Target sequence, a transport-associated protein from Caballeronia (possibly one domain of it): MNTLNVPRASVETPGAIEQARERIPTKGSPQSDNALFVEIEDTLKRDPRIVSKSTTANVHDGRVTLGGTVQSYSEKLAVCEAVRRMPGVASIDNCLVVELPFATRSTDAKVAADARAALKWEACLPDDAIQVLVEHGCVTLSGEVPWSFQRRLAERAIVPLMGITGIVNALRVSDRQIRMEVIAGIHAALRQAADIEADSIEVVVAESAVTLRGTVSSAAAKKFASDAVRSLDGVHTVRDEIRVSQETAGRTDKHR

Starting binder, a nanobody numbered sequentially along its chain: EVQLVESGGGLVQPGGSLRLSCTASGMDISYNVVGWYRQAPGNQRELAATIYLDYYIKYADSVKGRFTISRDKNTVYLQMNSLKPEDTAVYYCHLLDPYSSPLDESYWGQGTQVTVSS

The target site is mostly helical. It includes Leu77 and Glu81, a stretch from Trp147 to Val159, another from Met180 to Arg191, and loop residues around Ala123 and Leu232. All structures and outcomes here are model predictions, and experiments might show something different. Each variant edits the parent sequence, meaning the best binder so far.

## Variant 1: positions 55 and 98

Tyr55→Phe with Pro98→Val is predicted to make a better binder. The starting design cannot be placed reliably on the target, but here Phe55 in CDR2 lies against target Trp147 and Met180, and Val98 in CDR3 meets target Phe149. Both form nonpolar contacts, though their contributions cannot be separated. This becomes the parent sequence.

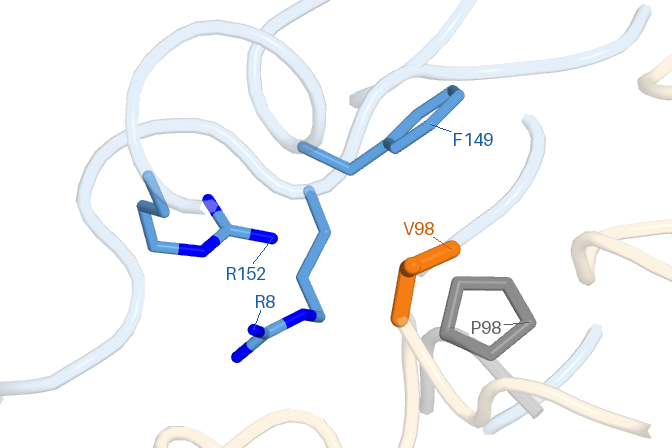
Pro98→Val near target Phe149 and Arg152, with the old side chain gray, the new one orange and target residues blue. The close-ups each come from a single predicted structure, whose polar contacts are dashed; some don't hold up in repeat predictions, and the text doesn't count them.

## Variant 2: positions 31, 103 and 104

Tyr31→Asn, Leu103→Gln and Asp104→Tyr give a predicted affinity gain, with a shifted pose. In CDR1, Tyr31's packing and hydrogen bond to target His187 give way to glancing contacts from Asn31. Gln103 hydrogen-bonds to target Glu81, replacing Leu103's backbone bond to Arg156.

Position 104 trades salt bridges with target Arg152 and Arg156 for ring packing against Phe149 and Arg152, plus a backbone bond to Arg156. Aromatic rings can lie well along arginine side chains, which may offset the lost charge pairing. All three edits carry forward.

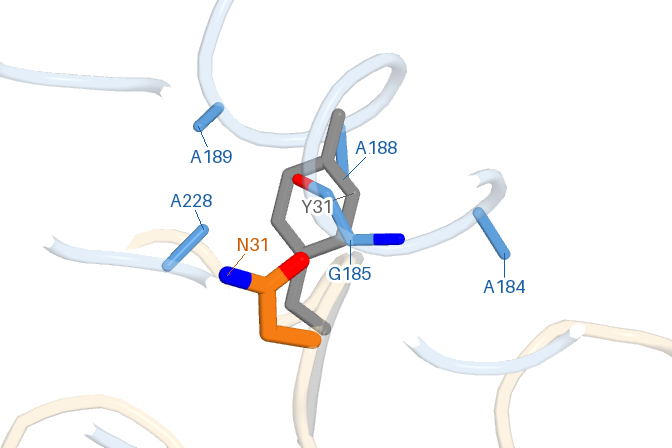
Tyr31→Asn near target Ala184 and Ala188, with the old binder laid onto the new pose.

## Variant 3: position 103

With Gln103→Leu alone, binding is predicted to improve greatly. The hydrogen bond to target Glu81 goes, the pose shifts, and leucine settles against target Leu77, Arg156 and Val159. Binder Tyr52 also gains a hydrogen bond to target Glu181. This largely nonpolar patch apparently suits leucine better than an amide, so the previous gain may have come despite Gln103. Leu103 stays.

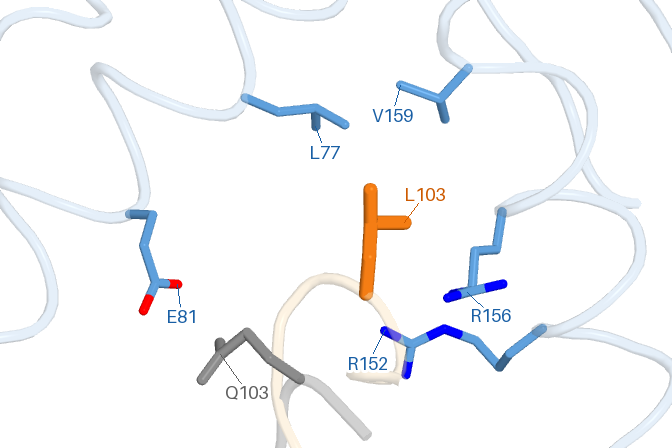
Gln103→Leu among target Leu77, Glu81, Arg156 and Val159.

## Variant 4: positions 58, 102 and 104

Versus the parent sequence, the Lys58→Ile, Pro102→Tyr and Tyr104→Asp variant is predicted to be the weaker binder. Ile58 touches target Cys124 but lacks lysine's hydrogen bond to the Ala123 backbone. Tyr102 reaches target Arg85, giving up proline's contacts with Glu81 and Arg152. Asp104 finds no lasting partner, whereas tyrosine covered target Phe149, Arg152 and Leu153.

In the shifted pose, binder Leu103 also leaves target Arg156 and Val159, suggesting a broadly disturbed CDR3. The edits are dropped.

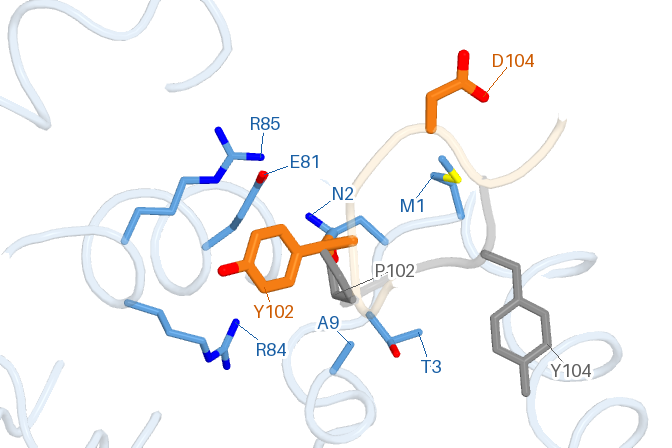
Tyr104→Asp and Pro102→Tyr with target Glu81, Arg84 and Arg85, the old binder laid onto the new pose.

## Variant 5: positions 33 and 103

Val33→Glu with Leu103→Ser is expected to make a far worse binder, and no reliable pose emerges. Glutamate puts a charge where CDR1's valine met target Phe149, while serine is likely too small and polar to replace leucine against target Leu77 and Val159. Either could be responsible, and neither is kept.

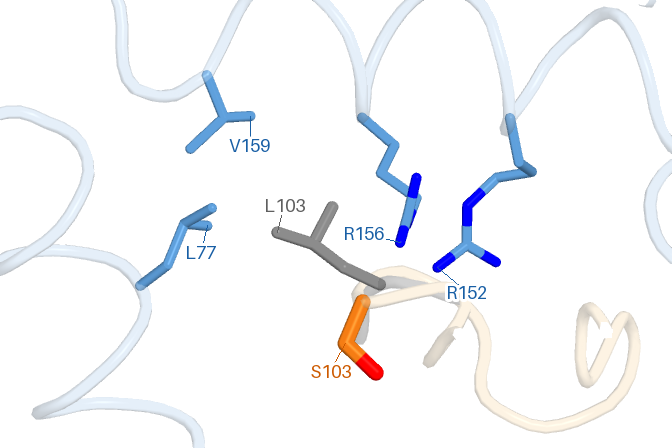
Leu103→Ser near target Leu77, Arg156 and Val159, with the variant laid onto the earlier pose.

## Variant 6: positions 31 and 55

Asn31→Ser and Phe55→Pro bring a predicted affinity loss. Ser31 rests against target Ala184, which asparagine only brushed, but Pro55 loses phenylalanine's contacts with target Trp147 and Ala184. The pose shifts, and binder Leu53 and Asp54 take up contact with Trp147. Proline's constrained backbone may reshape CDR2 unfavorably. The parent sequence stands.

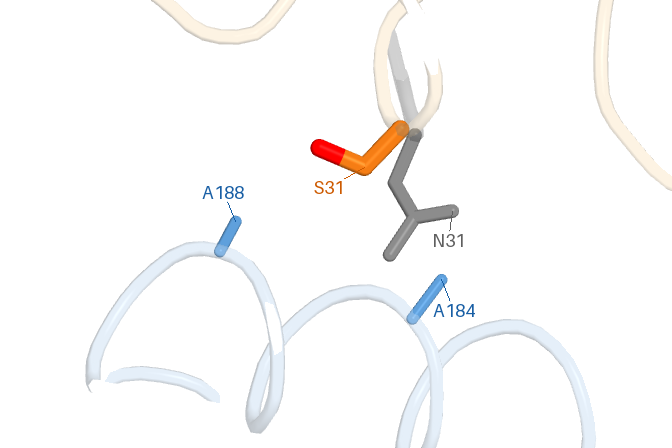
Asn31→Ser beside target Ala184 and Ala188, with the old binder laid onto the new pose.

## Variant 7: positions 52 and 101

With Tyr52→Phe and Ser101→Gly, binding is predicted to deteriorate sharply. The CDR2 ring still sits against target Trp147, Phe149 and Glu181, but has no hydroxyl to bond with Glu181. Gly101 gains a backbone hydrogen bond to target Arg152, which serine only grazed, while binder Leu103 loses contact with target Arg156. The missing hydroxyl and a more flexible CDR3 may both contribute. Neither edit is retained.

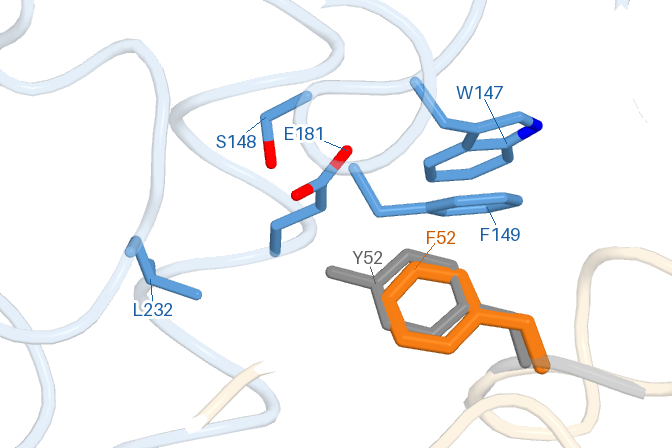
Tyr52→Phe among target Trp147, Phe149 and Glu181.

## Variant 8: positions 98 and 103

Against the parent sequence, the Val98→Met and Leu103→Gln variant is expected to be much the weaker binder. Methionine keeps valine's contact with target Phe149, but glutamine only skims target Leu77 and Arg152, leaving Val159 behind. Given variant 3, losing leucine is the likelier cause. Both edits are dropped.

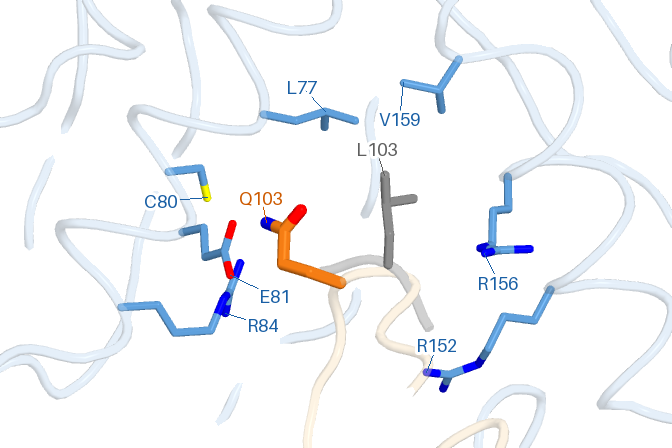
Leu103→Gln near target Leu77, Arg152, Arg156 and Val159.

## Variant 9: positions 30 and 55

Ser30→Asp with Phe55→Val is predicted to make a better binder. Serine only grazed target Ala188, whereas Asp30 in CDR1 sits against it and forms a salt bridge with target Arg191. Val55 keeps the contact with target Trp147 while giving up Ala184, and binder Pro102 gains contact with target Leu77. The new charge pair is a plausible cause, though it is not tested alone. This becomes the parent sequence.

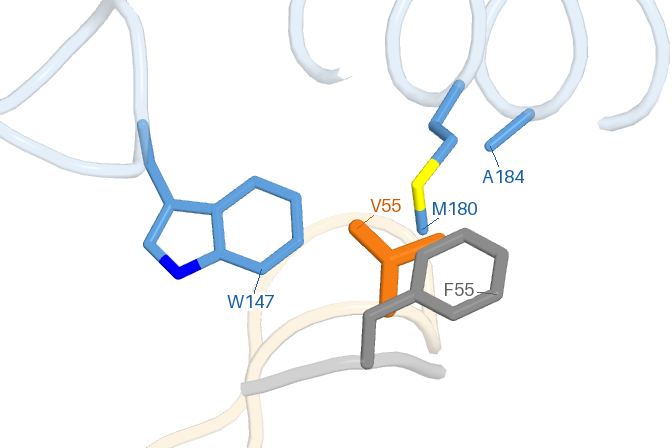
Phe55→Val beside target Trp147, Met180 and Ala184.

## Variant 10: positions 31 and 106

Asn31→Tyr and Ser106→Gly give a predicted drop in affinity. Tyr31 makes fuller contact than asparagine, against target Ala188 and Ala189, but Gly106 loses serine's hydrogen bond to target Arg156. Binder Ser100, Pro102 and Leu103 lose contacts too, so Ser106 may help hold CDR3 in place. The parent sequence is unchanged.

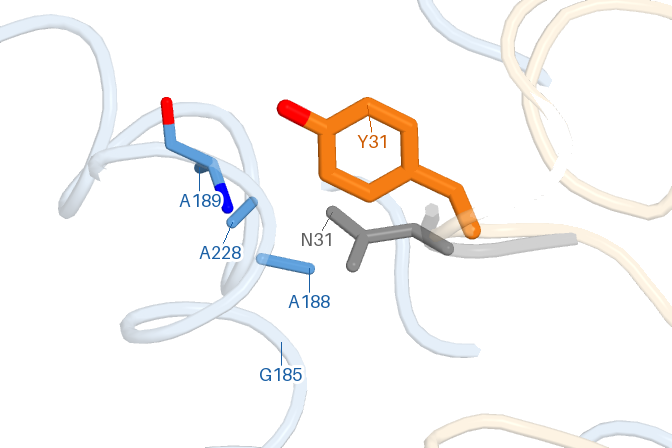
Asn31→Tyr near target Gly185, Ala188 and Ala189.

## Variant 11: positions 31, 52 and 105

With Asn31→Tyr, Tyr52→Phe and Glu105→Gly, modelled binding deteriorates. Tyr31 touches the target as lightly as asparagine did, Phe52 loses the hydrogen bond to target Glu181, and position 105 has no steady partner before or after. The pose shifts, and binder Ser100 and Pro102 lose their backbone bonds to target Arg152. These lost bonds may explain the decline. No edit carries forward.

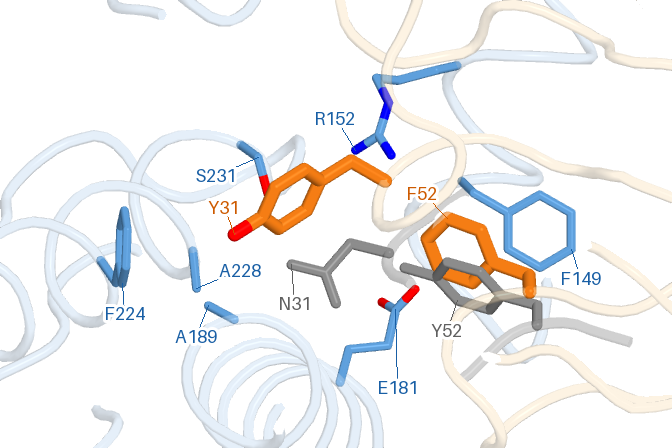
Tyr52→Phe and Asn31→Tyr with target Phe149, Glu181 and Ala189.

## Variant 12: positions 31 and 104

Versus the parent sequence, the Asn31→Tyr and Tyr104→Arg variant is predicted to be the weaker binder. Position 31 remains peripheral. Arg104 forms a salt bridge with target Glu122 and lies along Arg156, but abandons tyrosine's packing against Phe149, Arg152 and Leu153. As the pose shifts, CDR3's backbone bonds rearrange and framework Gln44 leaves target Trp121. The salt bridge seemingly cannot make up for these losses, and the edits are discarded.

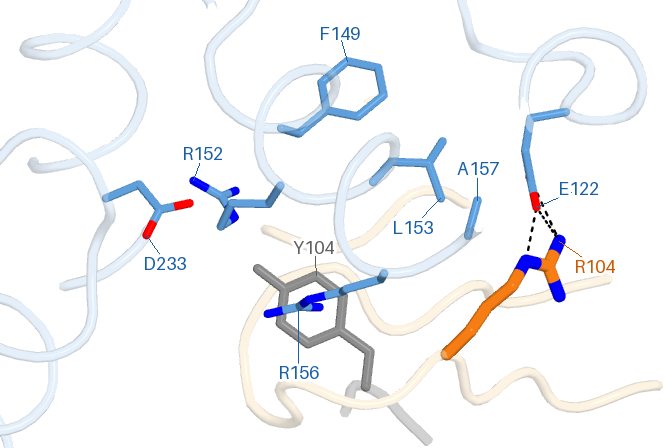
Tyr104→Arg among target Glu122, Phe149, Arg152, Leu153 and Arg156.

## Variant 13: positions 31 and 52

Asn31→Tyr with Tyr52→Phe is predicted to make a far worse binder. Tyr31 now meets target Ala184 and hydrogen-bonds to His187, while Phe52 again lacks the bond to target Glu181. The shifted pose takes binder Leu53 off target Glu181 and Ala184, and binder Tyr99 off target Ser231. The contacts do not explain why this fares worse than variant 11. Neither edit is kept.

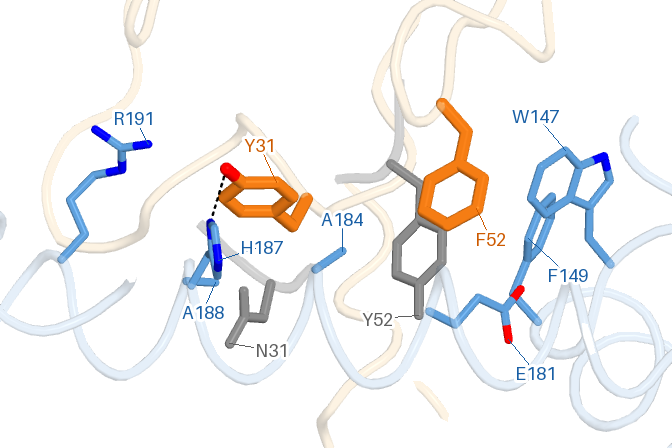
Tyr52→Phe and Asn31→Tyr with target Phe149, Glu181, Ala184 and His187.

## Variant 14: position 52

Tyr52→Phe alone gives a predicted affinity loss. The ring stays against target Phe149 but loses both its packing and its hydrogen bond with Glu181, a loss that binder Leu96's new contact with target Arg156 apparently does not offset. This isolates the hydroxyl as useful. The steeper fall in variant 13 suggests that Tyr31 adds a cost of its own, at least alongside Phe52. Tyr52 stays.

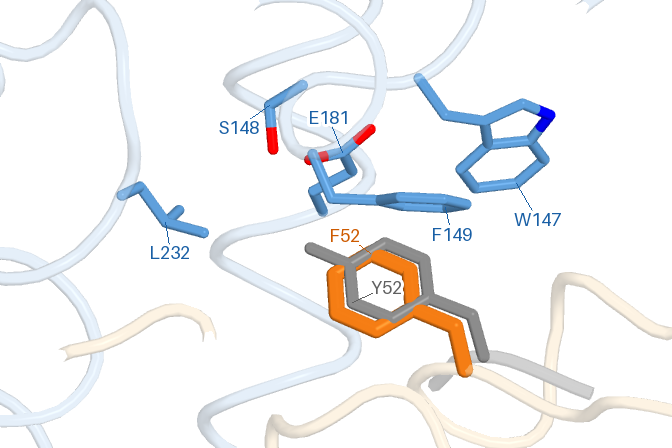
Tyr52→Phe near target Trp147, Phe149 and Glu181.

## The resulting design

Variant 9 is the best overall, with a confidently modelled interface and far better predicted binding than the start. It carries Ser30→Asp, Tyr31→Asn, Tyr55→Val, Pro98→Val and Asp104→Tyr.

Final sequence: EVQLVESGGGLVQPGGSLRLSCTASGMDIDNNVVGWYRQAPGNQRELAATIYLDVYIKYADSVKGRFTISRDKNTVYLQMNSLKPEDTAVYYCHLLDVYSSPLYESYWGQGTQVTVSS

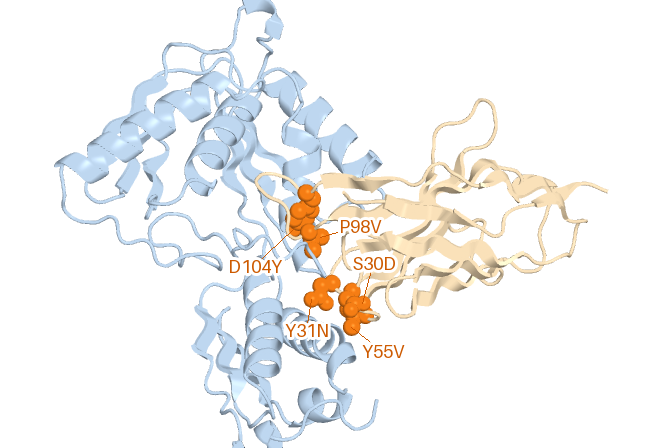
The whole final complex, with the target pale blue, the binder pale orange and side chains that differ from the start as orange spheres.

## What this target wants

The predictions most clearly favor two binder residues, each tested alone: a nonpolar leucine at 103 against target Leu77, Arg156 and Val159, and a tyrosine at 52 whose ring meets target Phe149 while its hydroxyl bonds to Glu181.

Combined edits suggest an aromatic ring at 104 over target Phe149, Arg152 and Leu153, nonpolar side chains at 33 and 98 against Phe149, and valine or phenylalanine at 55 against Trp147. They also support an acid at 30 facing target Arg191, and retaining binder Pro102 and Ser106, which hydrogen-bond to target Arg152 and Arg156 respectively, the proline through its backbone.

The predictions disfavor polar residues at 103 and removing the hydroxyl at 52. With less certainty, they argue against charge at 33 or 104, proline at 55, tyrosine in place of Asn31, and glycine at 101 or 106. New contacts tend not to pay when the existing CDR2 and CDR3 contacts are lost along the way.